The target was a RimJ/RimL family protein N-acetyltransferase from Actinomycetes, possibly a single domain of it. Its binding site combined strand residues with neighbouring loops, and the binder was a nanobody of 112 residues.

Target sequence: MSVFAQAVHALLDVVRSRAVTWGCRRLYLTSEPDNTAAHSAWTNLGFTNVPGDHNVNGVSVITDFKGPDKSRAVYELIIK

Starting nanobody: EVQLVESGGGLVQAGGSLRLSCVASGILLSDLVLAWYRQPPGNERDWVATIFRDIISYADSVKGRFTVSRDNAKNTLYLQMNSLEPEDTATYYCWDTRRKIWGQGTLVTVSS

Predicted starting complex, target first:
Amino acid sequence: MSVFAQAVHALLDVVRSRAVTWGCRRLYLTSEPDNTAAHSAWTNLGFTNVPGDHNVNGVSVITDFKGPDKSRAVYELIIK
Amino acid sequence: EVQLVESGGGLVQAGGSLRLSCVASGILLSDLVLAWYRQPPGNERDWVATIFRDIISYADSVKGRFTVSRDNAKNTLYLQMNSLEPEDTATYYCWDTRRKIWGQGTLVTVSS
Repeated sequence: MSVFAQAVHALLDVVRSRAVTWGCRRLYLTSEPDNTAAHSAWTNLGFTNVPGDHNVNGVSVITDFKGPDKSRAVYELIIK
Repeated sequence: EVQLVESGGGLVQAGGSLRLSCVASGILLSDLVLAWYRQPPGNERDWVATIFRDIISYADSVKGRFTVSRDNAKNTLYLQMNSLEPEDTATYYCWDTRRKIWGQGTLVTVSS
């Protein structure tokens, strides 16, 4: 496992712990629709690509999620 | 045909709260990418928030003060506005992002 991957896992573990403490049940991340590296990284970390209203190259996308012309792929991690 | 009708606007003092409603007809809200926009007097429309299902995004200027929610049984989208300031004075619109359908708007005036 690379140093970068180890750092990401450690950060995510902290975020998960804080979310449990705060009673949060879901974590959300967003990326540009065509960012295939982000898609792979988030799904490998256990996030699910949230079904949106259209697809861009096989990735589900929410139109104008961050405002005009700012469509986003959204990823969700459910916390036990 | 899809229609969006906003309501709940009015005059409120700075620091106050107001809840806006957007009632949809002709389609279920759960299948829509809906947004709140606002148009201050003499200015262009500004994006406020977007909702799709349970996923919500807010403009930085309203984070922590405004909350979007939905009641699927009433096919209604809400905008809860707290800690209102005069700069929040605007006509607020509900917007169907995919179909490009605006509601008629509801005026919010925040007095100092």

Numbering runs sequentially along each chain, not by an antibody scheme, and residues belong to the binder unless marked as the target's. Every structure and outcome here was computed, and nothing was measured in a laboratory.

On the target, the strands supplied Arg26, Tyr28, Asp53, Ile62, Val74 and Glu76, while the loops supplied Val50 to Gly52 and Thr63 to Pro68. The starting nanobody met this surface largely through CDR2, its second complementarity-determining region. It served as the first reference, meaning the best design so far, from which each new design was made and against which it was judged.

For the p.Thr50Ile and p.Ser57Pro variant, predicted binding was far worse. In the reference, these CDR2 residues had hydrogen-bonded to the target backbone, Thr50 to the target's Asp64 and Ser57 to its Phe65. Neither replacement has a hydroxyl, and proline also constrains the backbone. Either mutation could have done the damage, but the complex could not be modelled reliably.

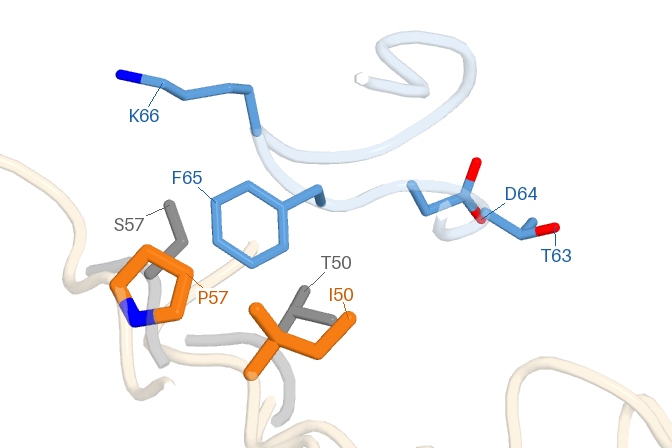
Mutations p.Thr50Ile and p.Ser57Pro, with old side chains in gray, new ones in orange and target residues Thr63 to Lys66 in blue. The close-ups each come from a single predicted structure, whose polar contacts are dashed; some don't hold up in repeat predictions, and the text doesn't count them.

The mutation p.Asp54His rendered the binder more potent in the prediction, and this design became the reference. Asp54, in CDR2, had only grazed target Tyr28, while histidine lightly brushed target Arg26, Tyr28 and Glu76. Such faint contacts did not explain the gain.

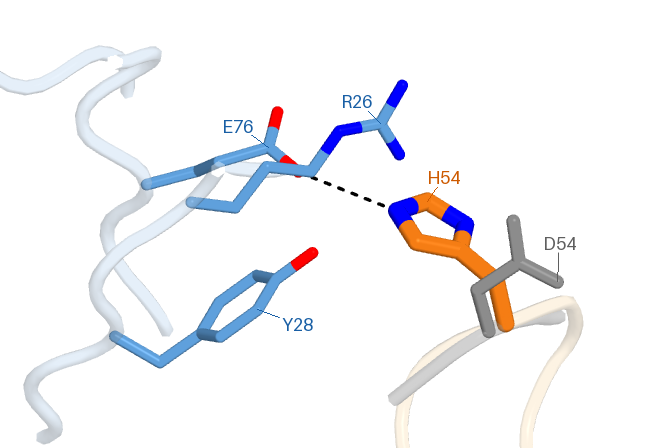
Mutation p.Asp54His beside target Arg26, Tyr28 and Glu76.

The call for p.Val33Ile was that computed binding stayed about flat, so valine was kept. Both side chains at this CDR1 position rested against target Asp53 and Ile62. The extra carbon brought no evident benefit, and elsewhere Ile55 lost touch with target Ile62.

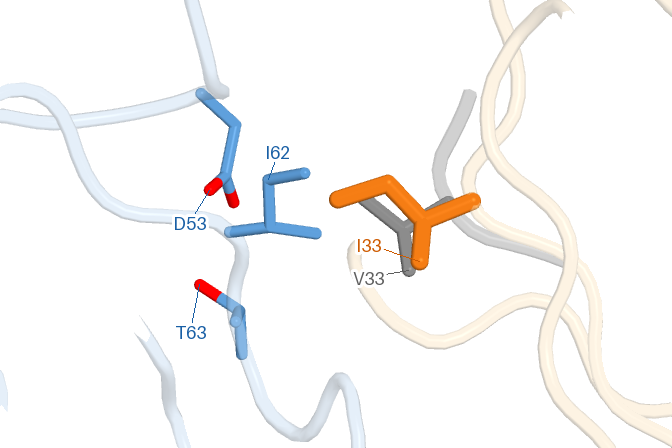
Mutation p.Val33Ile beside target Asp53, Ile62 and Thr63.

With p.Thr50Ser, p.Phe52Trp and p.Arg53Thr, all in CDR2, predicted affinity fell. Ser50 bonded to the target backbone at Phe65 instead of Asp64. Trp52 kept phenylalanine's contacts with target Gly52 and Ile62, lost target Asp53 and added a hydrogen bond to the backbone of target Pro51. Thr53 gave up arginine's slight contact with that proline. The new bond evidently did not offset the other changes.

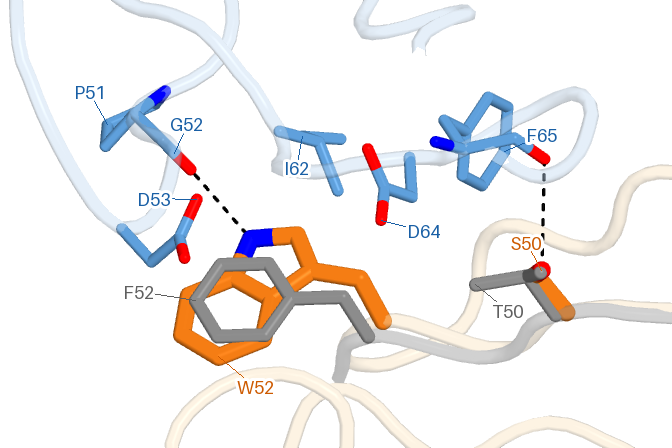
Mutations p.Phe52Trp and p.Thr50Ser among target Pro51, Gly52, Ile62, Asp64 and Phe65.

There was reason to expect that p.Val33Ile with p.Ile56Asn made binding neither stronger nor weaker, and the reference stood. Ile33 kept valine's partners and also reached target Thr63. Position 56, in CDR2, only skimmed target Phe65 as either isoleucine or asparagine, which may be why a polar side chain was tolerated.

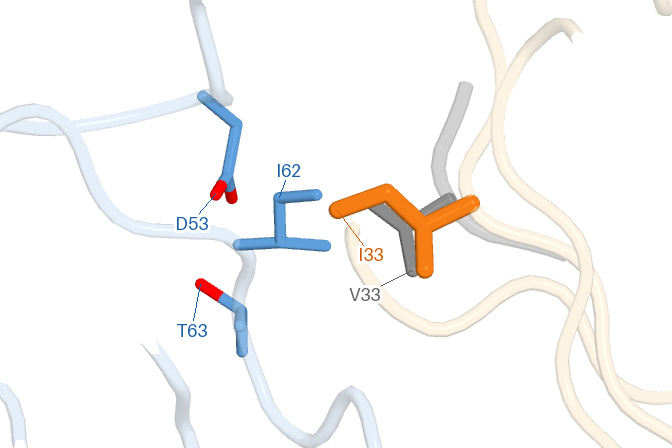
Mutation p.Val33Ile with target Asp53, Ile62 and Thr63.

When p.Thr50Phe and p.Phe52His were introduced into the reference, predicted binding declined sharply. No trustworthy arrangement of the complex emerged. Plausibly, a bulky ring could not replace the hydrogen bond from Thr50 to the target backbone, and polar histidine was a poor substitute for Phe52 against target Gly52, Asp53 and Ile62.

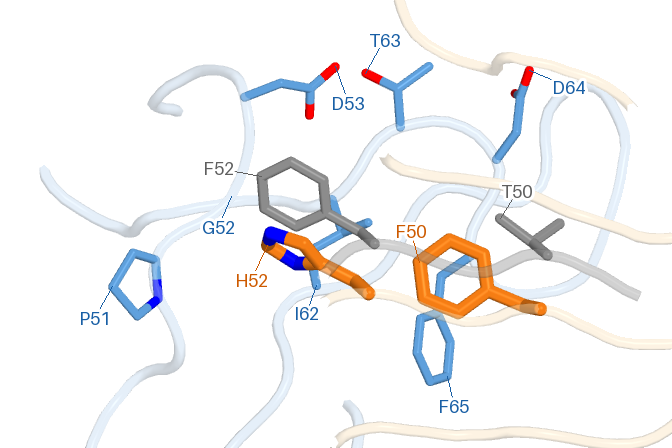
Mutations p.Phe52His and p.Thr50Phe near target Pro51 to Asp53 and Ile62 to Phe65.

For the p.His54Glu variant, modelled binding was worse. Glutamate replaced histidine's light contacts with a salt bridge to target Arg26. However, Ser57 lost its hydrogen bond to the target backbone, and Phe52 and Ile55 each lost some packing. An attractive charge pair may therefore have come at the expense of the rest of CDR2.

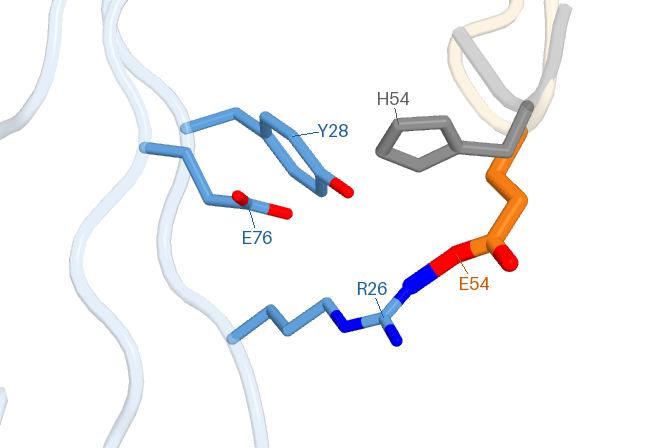
Mutation p.His54Glu beside target Arg26, Tyr28 and Glu76.

Together, p.Phe52Leu and p.Ser57Asp rendered the binder less potent in the prediction. Where phenylalanine had sat firmly, Leu52 made only glancing contact with target Val50, Ile62 and Phe65. Asp57 traded serine's bond to the backbone of target Phe65 for a hydrogen bond to target Tyr28 and a salt bridge with target Lys66. Val33 also lost its packing, so the polar gains apparently failed to repay a looser fit.

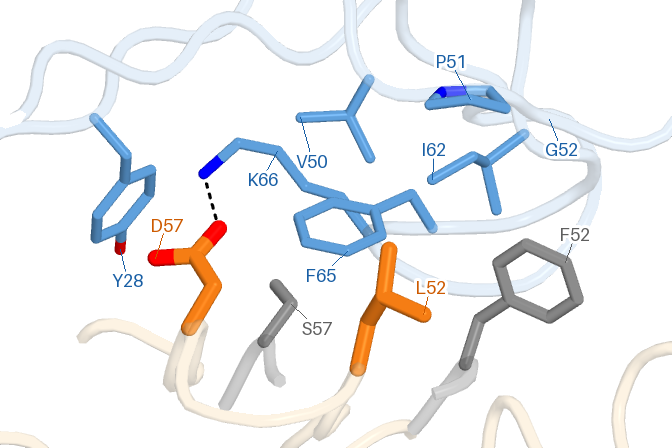
Mutations p.Ser57Asp and p.Phe52Leu among target Tyr28, Val50, Ile62, Phe65 and Lys66.

The call for p.Phe52Arg with p.Ser57Tyr was that computed binding was far down. The binder could not be placed with confidence, leaving only chemical inference. Arginine brought a charge to a position that had faced the hydrophobic target Ile62, and tyrosine put a large ring where serine had bonded to the target backbone.

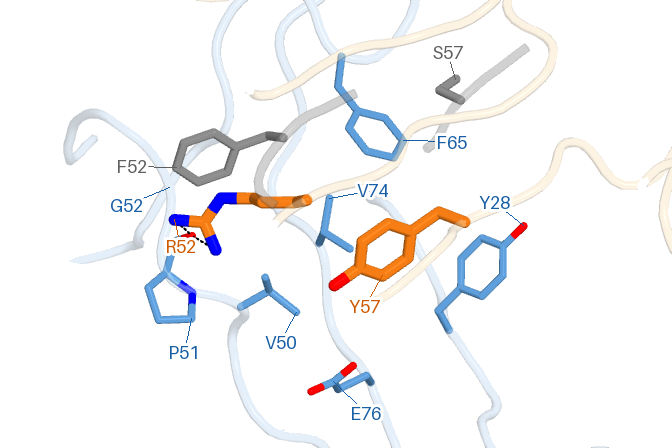
Mutations p.Phe52Arg and p.Ser57Tyr near target Tyr28, Val50, Phe65 and Val74.

With p.Phe52Ile and p.Thr97Asn, predicted affinity rose, and both joined His54 in the new reference. The binder shifted on the target. Phe52 had lain against target Gly52, Asp53 and Ile62, whereas Ile52 nestled among target Val50, Ile62 and Phe65, a hydrophobic group suited to an aliphatic side chain. In CDR3, Thr97 had leaned on target Thr63; Asn97 hydrogen-bonded to that residue's backbone and contacted target Asp53. Arg53 also gained a salt bridge with target Glu76, although framework Tyr37 left target Pro68. Neither mutation was tested alone, so the credit belonged to the pair.

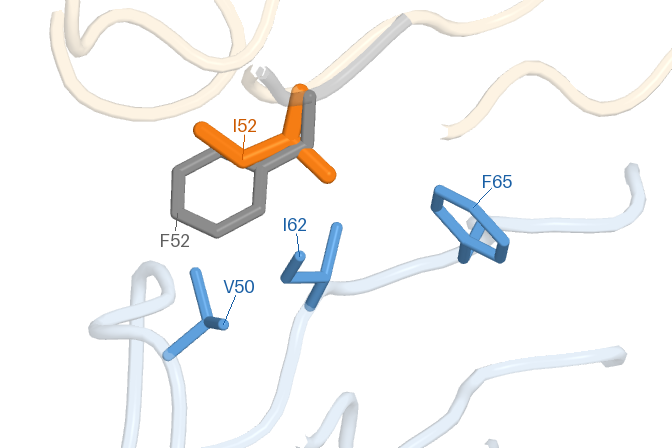
Mutation p.Phe52Ile among target Val50, Ile62 and Phe65, with the old binder laid onto the new pose.

There was reason to expect that p.Arg53Tyr, p.Ile55Asn and p.Arg98Asn made binding much weaker. In the reference, Arg53 had paired with target Glu76, Ile55 in CDR2 had lain against target Tyr28 and Phe65, and Arg98 in CDR3 had bonded to the backbone of target Gly52. Removing two positive charges and a hydrophobic side chain probably undid these interactions, though no dependable structure was available to show it.

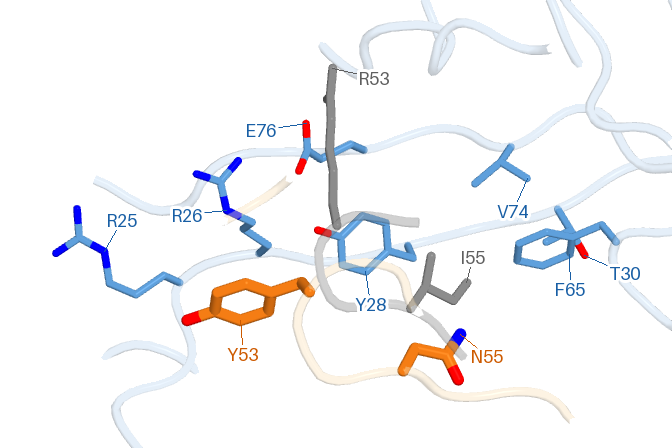
Mutations p.Arg53Tyr and p.Ile55Asn near target Arg26, Tyr28, Phe65 and Glu76.

When p.Ser57Asn was introduced into the reference, modelled binding declined. Asparagine kept serine's hydrogen bond to the backbone of target Phe65 but lost contact with target Lys66. Meanwhile, Thr50 lost both its bond to and its packing against target Phe65. This single mutation suggested that even modest extra bulk at position 57 could unsettle nearby contacts.

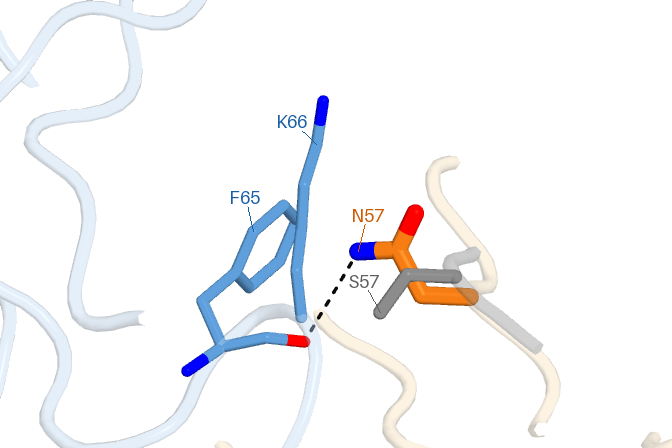
Mutation p.Ser57Asn beside target Phe65 and Lys66.

For the p.Ile52Leu, p.Ile55Met and p.Ser57Tyr variant, predicted binding was worse. Leu52 stayed on target Phe65 but exchanged target Val50 and Ile62 for target Val74, which Met55 also added to isoleucine's partners. Tyr57 lay against target Thr30, Phe65 and Lys66 without serine's hydrogen bond. Asn97 and Arg98 lost contacts too, so the cost could not be assigned to one mutation.

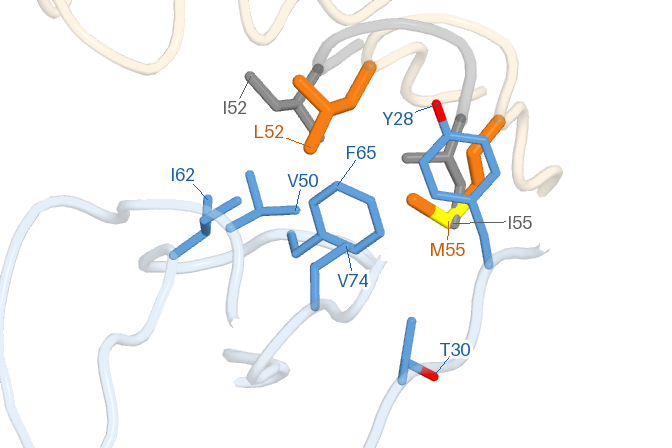
Mutations p.Ile55Met and p.Ile52Leu among target Tyr28, Val50, Ile62, Phe65 and Val74.

The combination of p.Asp31Asn, p.His54Asp and p.Ile55Leu rendered the binder more potent in the prediction, and all three passed into the reference. Position 31, in CDR1, had no lasting target contact before or after. Asp54 kept the backbone hydrogen bond that His54 had made to target Tyr28 and turned simple contact with target Arg26 into a salt bridge. Leu55 retained target Tyr28 and Phe65 and extended the hydrophobic contact to target Val74. Aspartate had earlier lost to histidine at position 54; the shifted binder may have suited it better, or the accompanying mutations may have supplied the gain.

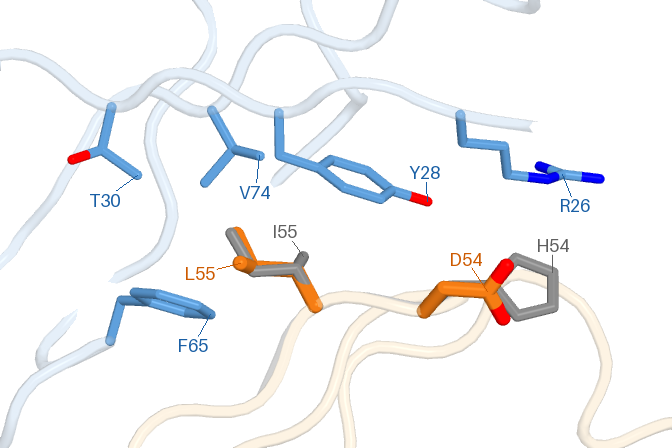
Mutations p.Ile55Leu and p.His54Asp among target Arg26, Tyr28, Phe65 and Val74.

The call for p.Leu55Phe with p.Asn97Ser was that computed binding was steeply down. Phe55 kept leucine's partners and spread onto target Arg26, Val50 and Glu76, but Ile52 lost target Val50 and Phe65, and Asp54 lost its backbone bond to target Tyr28. The ring may have crowded its neighbours out. Ser97 also exchanged asparagine's bond to the backbone of target Thr63 for one to target Asp53, which could have contributed.

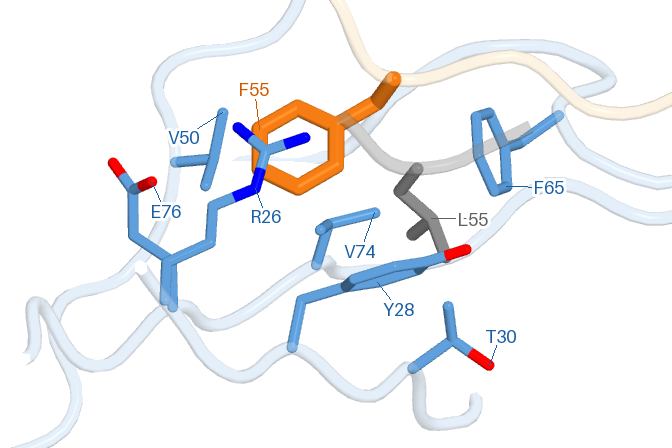
Mutation p.Leu55Phe among target Arg26, Tyr28, Val50, Phe65, Val74 and Glu76.

With p.Val33Gly, p.Asp54Tyr and p.Arg98Lys, predicted affinity fell a long way. Glycine lost valine's contact with target Ile62. Tyr54 rested on target Arg26 and Tyr28 without aspartate's salt bridge or backbone bond. Arg98 had hydrogen-bonded to the backbone of target Pro51 and Gly52, whereas Lys98 found no stable partner, hinting that charge alone could not replace the guanidinium group.

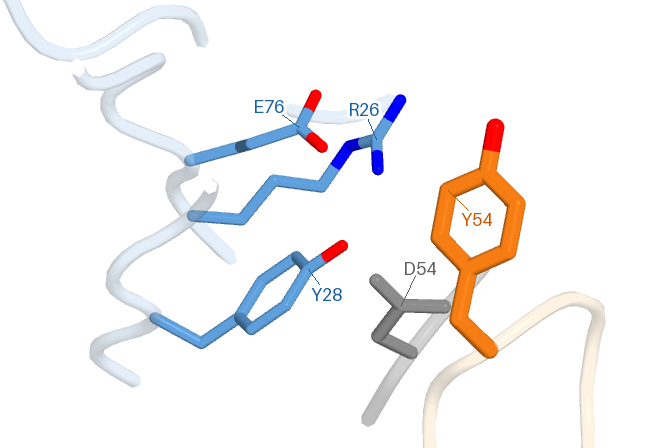
Mutation p.Asp54Tyr beside target Arg26, Tyr28 and Glu76.

The best design overall carried p.Asp31Asn, p.Phe52Ile, p.Ile55Leu and p.Thr97Asn, with position 54 back at its original aspartate. Its predicted binding was far better than that of the starting nanobody, and its interface was modelled with moderate confidence.

Final nanobody: EVQLVESGGGLVQAGGSLRLSCVASGILLSNLVLAWYRQPPGNERDWVATIIRDLISYADSVKGRFTVSRDNAKNTLYLQMNSLEPEDTATYYCWDNRRKIWGQGTLVTVSS

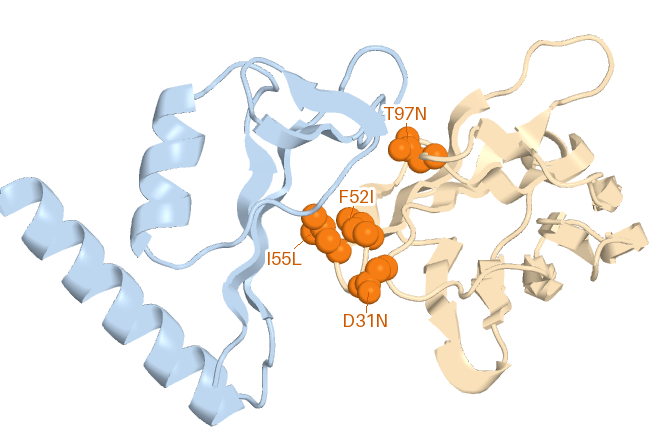
The whole final complex, with the target in pale blue, the binder in pale orange and side chains that differ from the start as orange spheres.

Against this target, the predictions favored an interface carried by CDR2, with a hydrophobic centre of moderate size: Ile52 against target Val50, Ile62 and Phe65, and Leu55 against target Tyr28, Phe65 and Val74. Beside target Phe65, they favored the small hydroxyl side chains of Thr50 and Ser57, since every design that replaced either fared worse. Complementary charges lay alongside, Arg53 with target Glu76 and Asp54 with target Arg26. In CDR3, Asn97 and Arg98 hydrogen-bonded to the target backbone and Lys100 paired with target Asp53, while Val33 and framework Trp47 added packing.

The predictions argued against extra bulk at positions 50 and 57, polar or charged residues at 52, an aromatic ring or asparagine at 55, and loss of the arginines at 53 and 98, although most of that evidence came from combined mutations. They also disfavored designs that gained a salt bridge or a broader contact while dislodging the neighbouring residues of CDR2.